The target is an ABM domain-containing protein from the Bacteroidota/Chlorobiota group.

Target sequence: MRKFLFEITYSINPKMRDEYLGVINQMKEIINAREGIQYSVFESDKSKNNFTEIFLCDSEEVYDKLEEEEHERLNPLNERIVMEFAIQKKTFYTTKHEV

Starting binder sequence: QKLSEEEFLEALTEFLKQNMVEFLDKVDDDDESDEEIAVRFQDEVKDDLFEYVREYRRKHGGGKGGPLSSKMVLFLVLEYKERLLQAIRRRRRQ

Every structure and outcome here is computed from a structural model, so each is plausible but unconfirmed by measurement.

What does p.Lys64His + p.Glu79Gln do to the starting binder, whose loop residue Lys64 makes a backbone hydrogen bond to target Glu60 while its Glu79 grazes target Gln88? The candidate scores about level with the template, meaning the best design so far, and neither substitution is kept. His64 only brushes Glu60 and Gln79 has no lasting partner, suggesting that the original contacts matter little here.

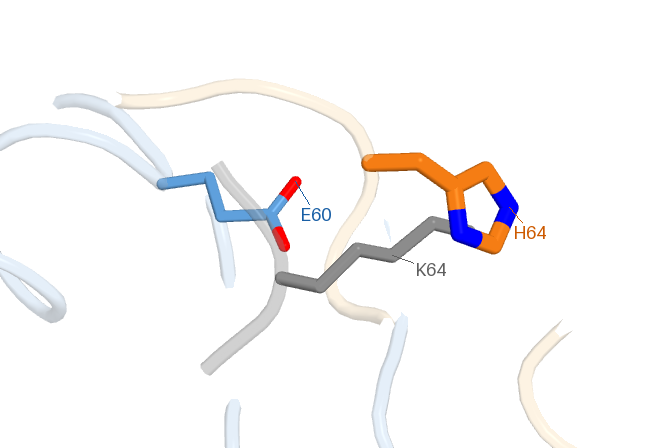
Binder p.Lys64His near target Glu60, with the old binder overlaid on the new pose (old side chain gray, new orange, target residues blue). Only one of the repeated predictions is pictured each time, with dashes for its possible hydrogen bonds; a bond that most other predictions lack is treated as absent in the text.

Binder Ser70, in helix 3, hydrogen-bonds to target Glu67 through backbone and side chain, and binder Glu79 grazes target Gln88. How does p.Ser70Thr + p.Glu79Phe fare? It scores below the template. Thr70 keeps the bonds, but Phe79 finds no steady partner and binder Phe50 leaves target His71. Either threonine's extra methyl group or an unpartnered aromatic ring could be responsible.

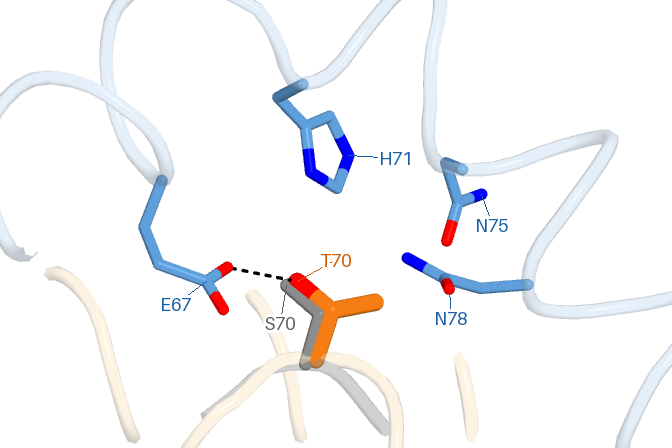
Binder p.Ser70Thr with target Glu67, His71, Asn75 and Asn78.

What follows from p.Gln42Met + p.Lys64Asn, given that binder Gln42 in helix 2 rests against target Met83 and binder Lys64 has its backbone bond to target Glu60? The modelled interface deteriorates. Both new residues merely skim those partners, while binder Arg57 loses its packing against target Glu67 and binder Gly63 its bond to target Asp64. A more hydrophobic side chain apparently does not guarantee closer packing, though the loop change may share the blame.

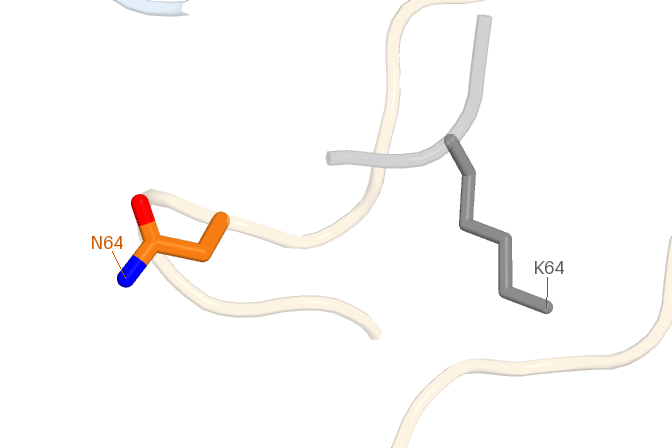
Binder p.Lys64Asn, with the old binder overlaid on the new pose and no target residue near enough to draw.

In helix 3, binder Leu74 lies against target Asn78, Glu79 and Val82, and binder Leu78 also meets Val82. Does p.Leu74Phe + p.Leu78Ile suit this surface? The pair is computed to be unfavorable. Phe74 adds target Asn75 and Met83, and Ile78 adds Met83 and Gln88, but binder Phe50 and Arg57 lose their packing against target Asn75 and Glu67. The gains on helix 3 may come at the expense of helix 2.

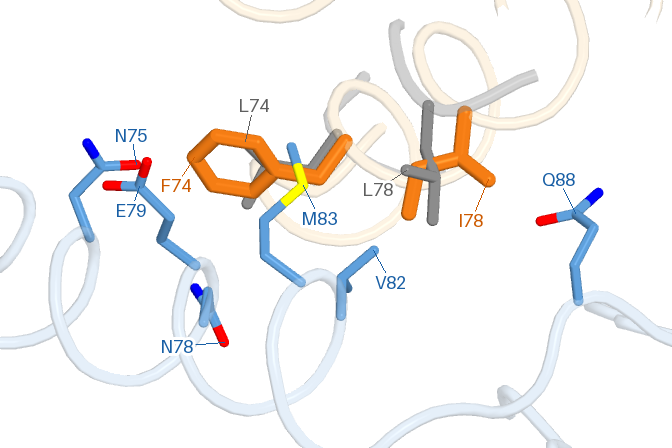
Binder p.Leu74Phe + p.Leu78Ile with target Asn75, Asn78, Glu79, Val82, Met83 and Gln88.

How does p.Gly62Arg + p.Phe75Leu compare, when binder Gly62 hardly reaches target Asp64 and binder Phe75 in helix 3 nestles among target Ile8, Tyr10, Val82, Ala86 and Thr91? It is disfavored by the calculation. Arg62 forms a salt bridge with target Glu68, but Leu75 retains only Val82 and Thr91. Leucine probably underfills this largely hydrophobic patch, although contacts lost from helix 2 and the loop may also count.

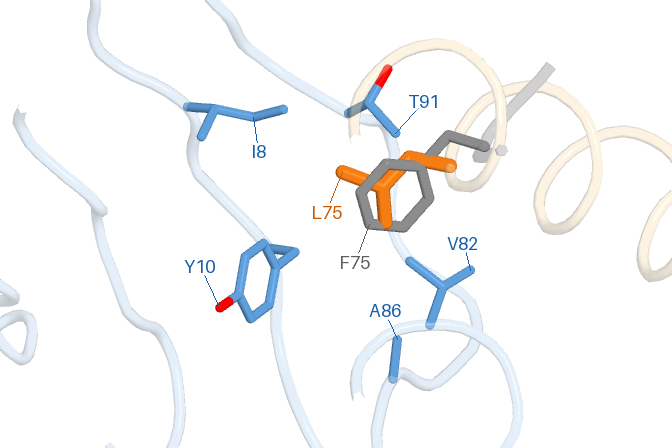
Binder p.Phe75Leu with target Ile8, Tyr10, Val82, Ala86 and Thr91.

Binder Gly62 in the loop skims target Asp64, and binder Met72 in helix 3 leans on target Ile8 and Tyr93. What comes of p.Gly62Ser + p.Met72Glu? This candidate scores above the template and replaces it. Ser62 hydrogen-bonds to Asp64 through backbone and side chain as binder Gly63 gives up its own bond, and Glu72 lies against target Phe6 and Tyr93. The new hydroxyl may secure the loop, but the two substitutions' effects cannot be separated.

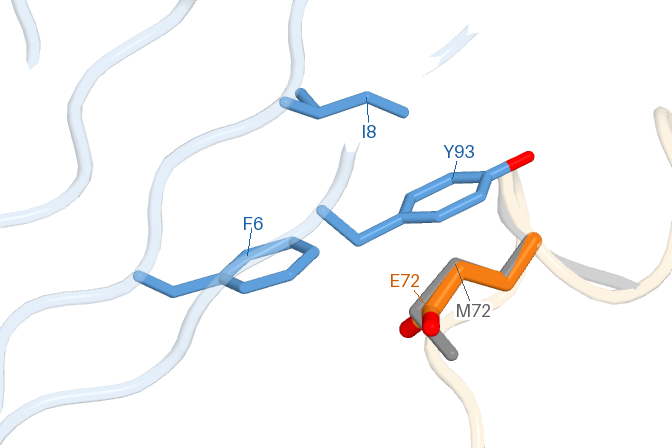
Binder p.Met72Glu with target Phe6, Ile8 and Tyr93.

What happens with p.Gln42Lys + p.Ser70Lys, where binder Gln42 touches target Met83 and binder Ser70 hydrogen-bonds to target Glu67? The candidate scores far below the template. The model cannot place the binder reliably, so no new contacts can be read. One possibility is that lysine is too long for the serine's site, despite the acidic partner.

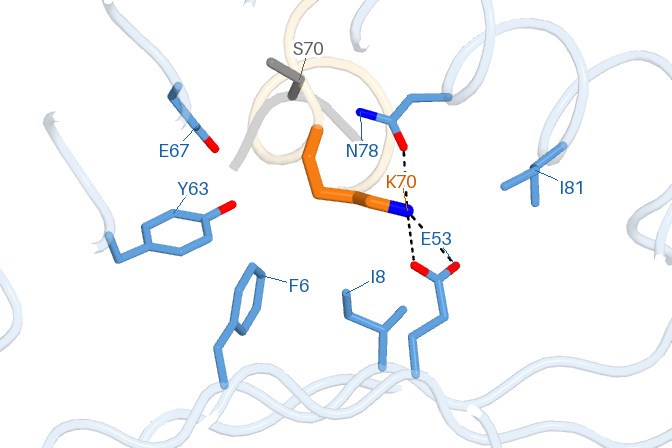
Binder p.Ser70Lys with target residues including Glu53, Tyr63, Glu67 and Asn78.

With binder Ser70 bonded to target Glu67, and binder Glu72 against target Phe6 and Tyr93, how is p.Ser70Ala + p.Glu72Lys received? It is computed to be unfavorable. Ala70 keeps only the backbone bond, and Lys72 touches only Tyr93. The missing hydroxyl is a plausible cost, as is the charge reversal at position 72.

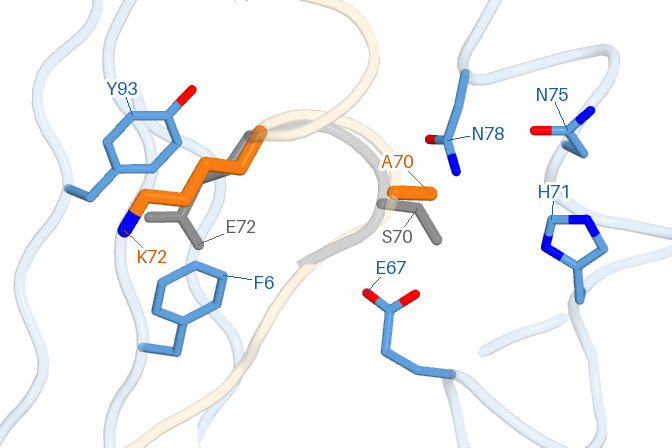
Binder p.Ser70Ala + p.Glu72Lys with target residues including Phe6, Glu67 and Tyr93.

Binder Lys71 in helix 3 lies along target Ile8 and Val82, forms a salt bridge with Glu53 and hydrogen-bonds to Asn78, while binder Glu82 brushes target Gln88. What does p.Lys71Leu + p.Glu82Ser do? The modelled interface deteriorates sharply. Leu71 touches Ile8, Asn78 and Val82 but makes neither polar link, and Ser82 has no stable contact. The site seems to need lysine's charged tip as well as its hydrocarbon stem.

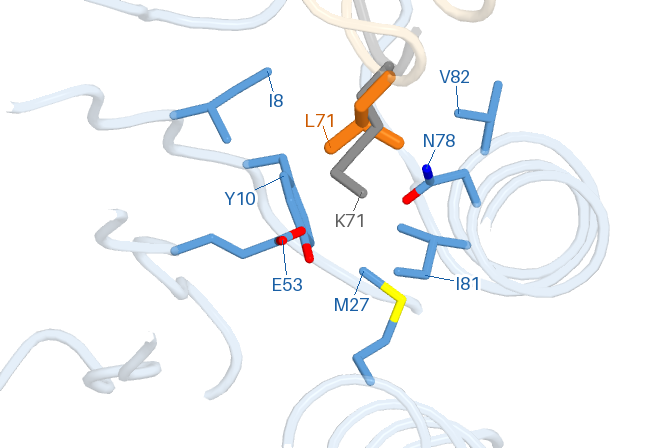
Binder p.Lys71Leu with target residues including Ile8, Glu53, Asn78 and Val82.

Binder Leu3 has no regular contact with the target, whereas binder Leu74 meets target Asn78, Glu79 and Val82. Where does p.Leu3Ser + p.Leu74Trp land? It is strongly favored by the calculation and becomes the template. Ser3 stays unengaged. Trp74 keeps leucine's partners, extends to target Met83 and Asn75, and hydrogen-bonds to the latter. Binder Gln42 gains a hydrogen bond to target Glu79, and binder Arg54 a salt bridge to target Glu68.

Tryptophan's ring NH can donate a bond that phenylalanine cannot, which may help explain the contrast with the Phe74 candidate. Neither aromatic residue is tested alone, however.

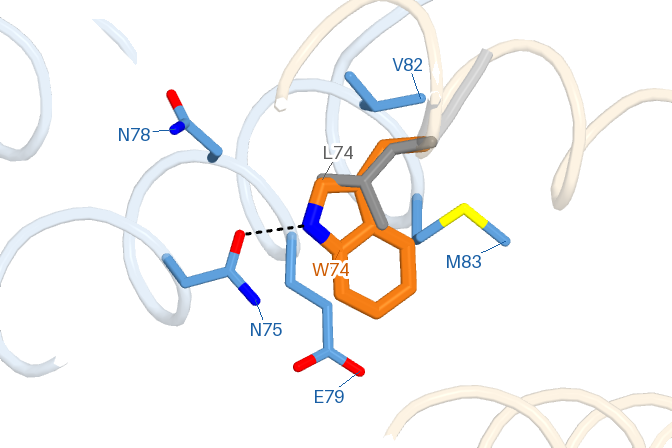
Binder p.Leu74Trp with target Asn75, Asn78, Glu79, Val82 and Met83.

In this template, binder Glu72 rests on target Tyr93 and binder Glu79 grazes target Gln88. What is the effect of p.Glu72Lys + p.Glu79Asn? It is computed to be highly unfavorable. Lys72 touches target Phe6 and Tyr93, and Asn79 has no steady partner, while the binder shifts and its Gln42 loses the bond to target Glu79. Both candidates carrying Lys72 fall behind, hinting that positive charge is unwelcome there.

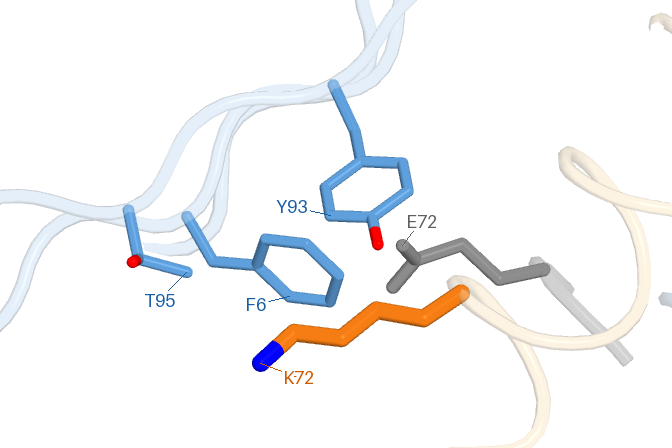
Binder p.Glu72Lys with target Phe6, Tyr93 and Thr95.

How does p.Arg57Val + p.Lys71Met perform, given that binder Arg57 in helix 2 pairs with target Glu67, and binder Lys71 bonds to target Glu53 and Asn78 amid Ile8, Tyr10, Ile81 and Val82? It scores far below the template. No trustworthy arrangement of the complex emerges, so contacts offer no explanation, but removing positive partners from the target's glutamates is a reasonable suspect.

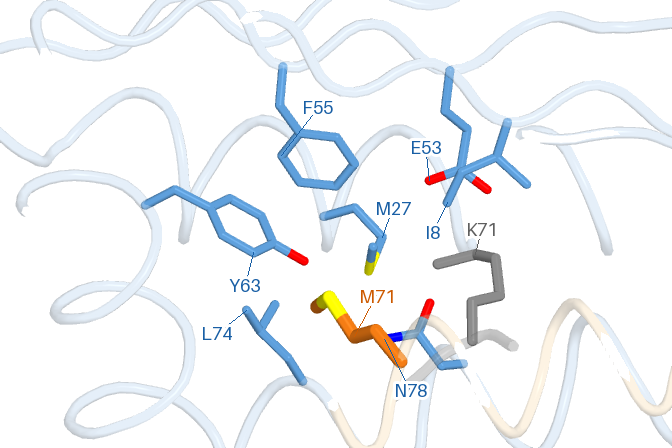
Binder p.Lys71Met with target residues including Ile8, Met27, Glu53 and Asn78.

Binder Ser69, at the end of the loop, sits against target Phe6, and binder Leu78 spans target Val82, Met83 and Gln88. What results from p.Ser69Val + p.Leu78Ile? The modelled interface deteriorates markedly. The binder settles in a different position, where Val69 makes backbone hydrogen bonds to target Asn75 and Asn78 instead of meeting Phe6, and Ile78 no longer reaches Gln88. Binder Phe50 also comes away from target His71. Both new side chains branch close to the backbone, which may fit the template's arrangement poorly, but neither can be singled out.

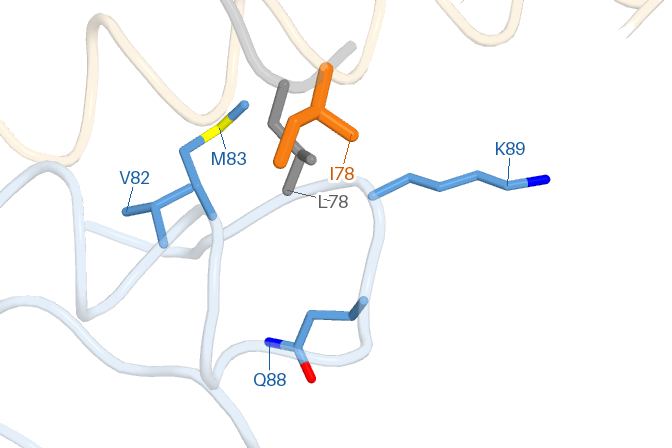
Binder p.Leu78Ile with target Val82, Met83, Gln88 and Lys89.

What about p.Lys71Met + p.Lys81Trp, which replaces binder Lys71, the salt-bridge partner of target Glu53, along with binder Lys81, a helix 3 neighbor of target Met83? The pair is heavily disfavored by the calculation. The binder moves, Met71 touches target Ile8, Asn78 and Ile81 without polar bonds, and Trp81 makes no lasting contact. As with leucine, a neutral side chain at position 71 probably leaves Glu53 unsatisfied.

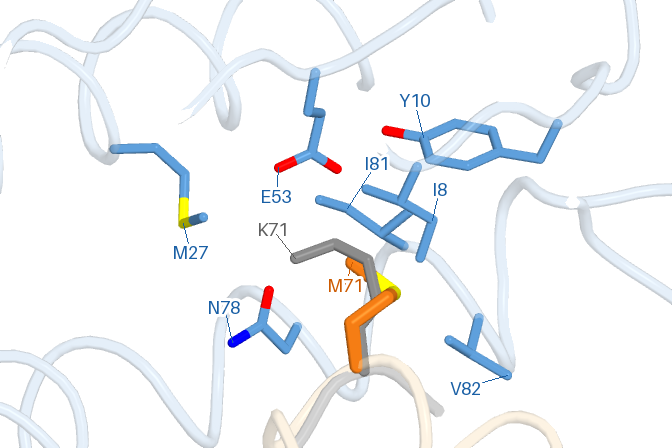
Binder p.Lys71Met with target residues including Ile8, Glu53, Asn78 and Ile81.

Binder Gln42 hydrogen-bonds to target Glu79 and touches Met83, while binder Leu78 covers target Val82, Met83 and Gln88. How does p.Gln42Arg + p.Leu78Val compare? This candidate scores far below the template. Arg42 stays against Met83 but does not bond to Glu79, despite their opposite charges, and Val78 loses Val82. Binder Arg54 also drops its packing against target His71. Valine may be too short for its patch and arginine poorly shaped to replace glutamine's bond.

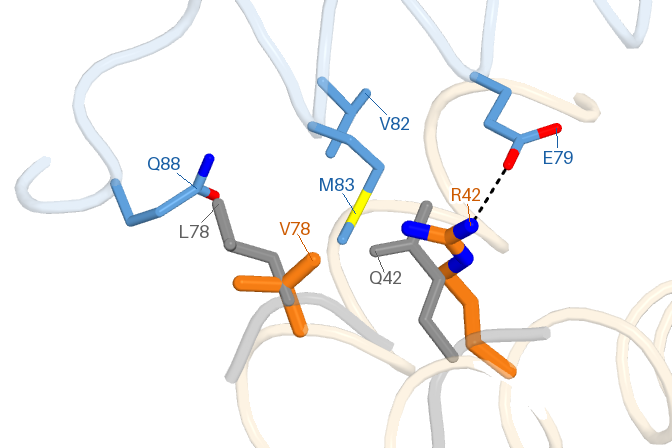
Binder p.Gln42Arg + p.Leu78Val with target Glu79, Val82, Met83 and Gln88.

What does p.Arg57Phe + p.Gly65Arg bring, when binder Arg57 forms a salt bridge with target Glu67 and binder Gly65, in the loop, has a backbone hydrogen bond to target Asp64? It is computed to be very unfavorable. Phe57 finds no regular partner, and Arg65 lies against Asp64 without the bond. Binder Arg54 also loses its links to target Glu68 and His71. This acidic stretch of the target seems to prefer arginines presented by helix 2, and one added to the loop apparently does not compensate.

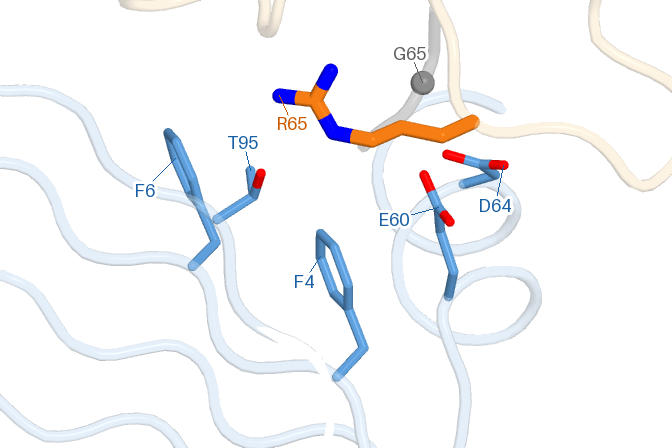
Binder p.Gly65Arg with target Phe4, Phe6, Glu60, Asp64 and Thr95, with the old binder overlaid on the new pose.

In the loop, binder Gly63 skims target Glu60 and Asp64, and binder Lys64 now lies across target Phe4, Phe6, Tyr63 and Thr95. How does p.Gly63Ser + p.Lys64Ala fare? It is strongly disfavored by the calculation. Neither new residue holds a contact, binder Pro67 comes to rest on target Phe4, Glu60 and Tyr63, and binder Arg54 parts from target Glu68 and His71. Lys64 seemed replaceable in the starting binder, but here its long stem covers an aromatic patch that alanine probably cannot reach. Losing glycine's flexibility may also matter.

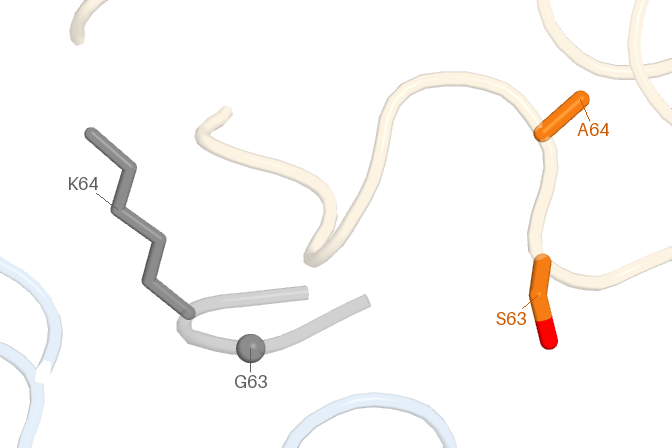
Binder p.Gly63Ser + p.Lys64Ala, with the old binder overlaid on the new pose and no target residue near enough to draw.

The best design overall carries p.Leu3Ser + p.Gly62Ser + p.Met72Glu + p.Leu74Trp. It scores far above the starting binder, and its interface is predicted with confidence.

Final binder sequence: QKSSEEEFLEALTEFLKQNMVEFLDKVDDDDESDEEIAVRFQDEVKDDLFEYVREYRRKHGSGKGGPLSSKEVWFLVLEYKERLLQAIRRRRRQ

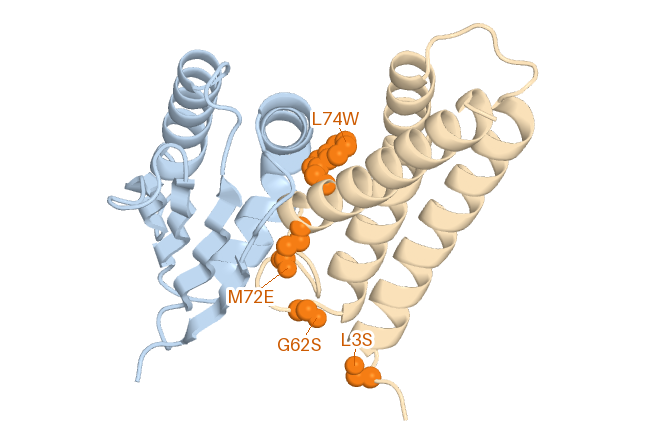
The whole final complex, with the target pale blue, the binder pale orange and the side chains that differ from the start as orange spheres.

Against this target, the predictions favor an interface built around binder helix 3. They prefer a small hydroxyl-bearing side chain at position 70 for target Glu67, and lysine at 71 to reach past hydrophobic residues to target Glu53 and Asn78. Tryptophan at 74 offers broad packing and a hydrogen bond to target Asn75, while phenylalanine at 75 and leucine at 78 cover the surface around target Val82. On helix 2, the favored design meets the target's glutamates with Gln42, Lys46, Arg54, Arg57 and Arg58, and rests Phe50 on target His71 and Asn75. Its loop keeps Gly63 and Gly65 on either side of the long Lys64, which lies on the target's aromatic patch.

The predictions disfavor candidates with a neutral residue at binder position 71, lysine at 72, a larger or hydroxyl-free residue at 70, leucine at 75, valine or isoleucine at 78, or a hydrophobic replacement for Arg57. Because every candidate changes two positions together, these preferences are inferences, best supported where several candidates agree, as they do for Lys71.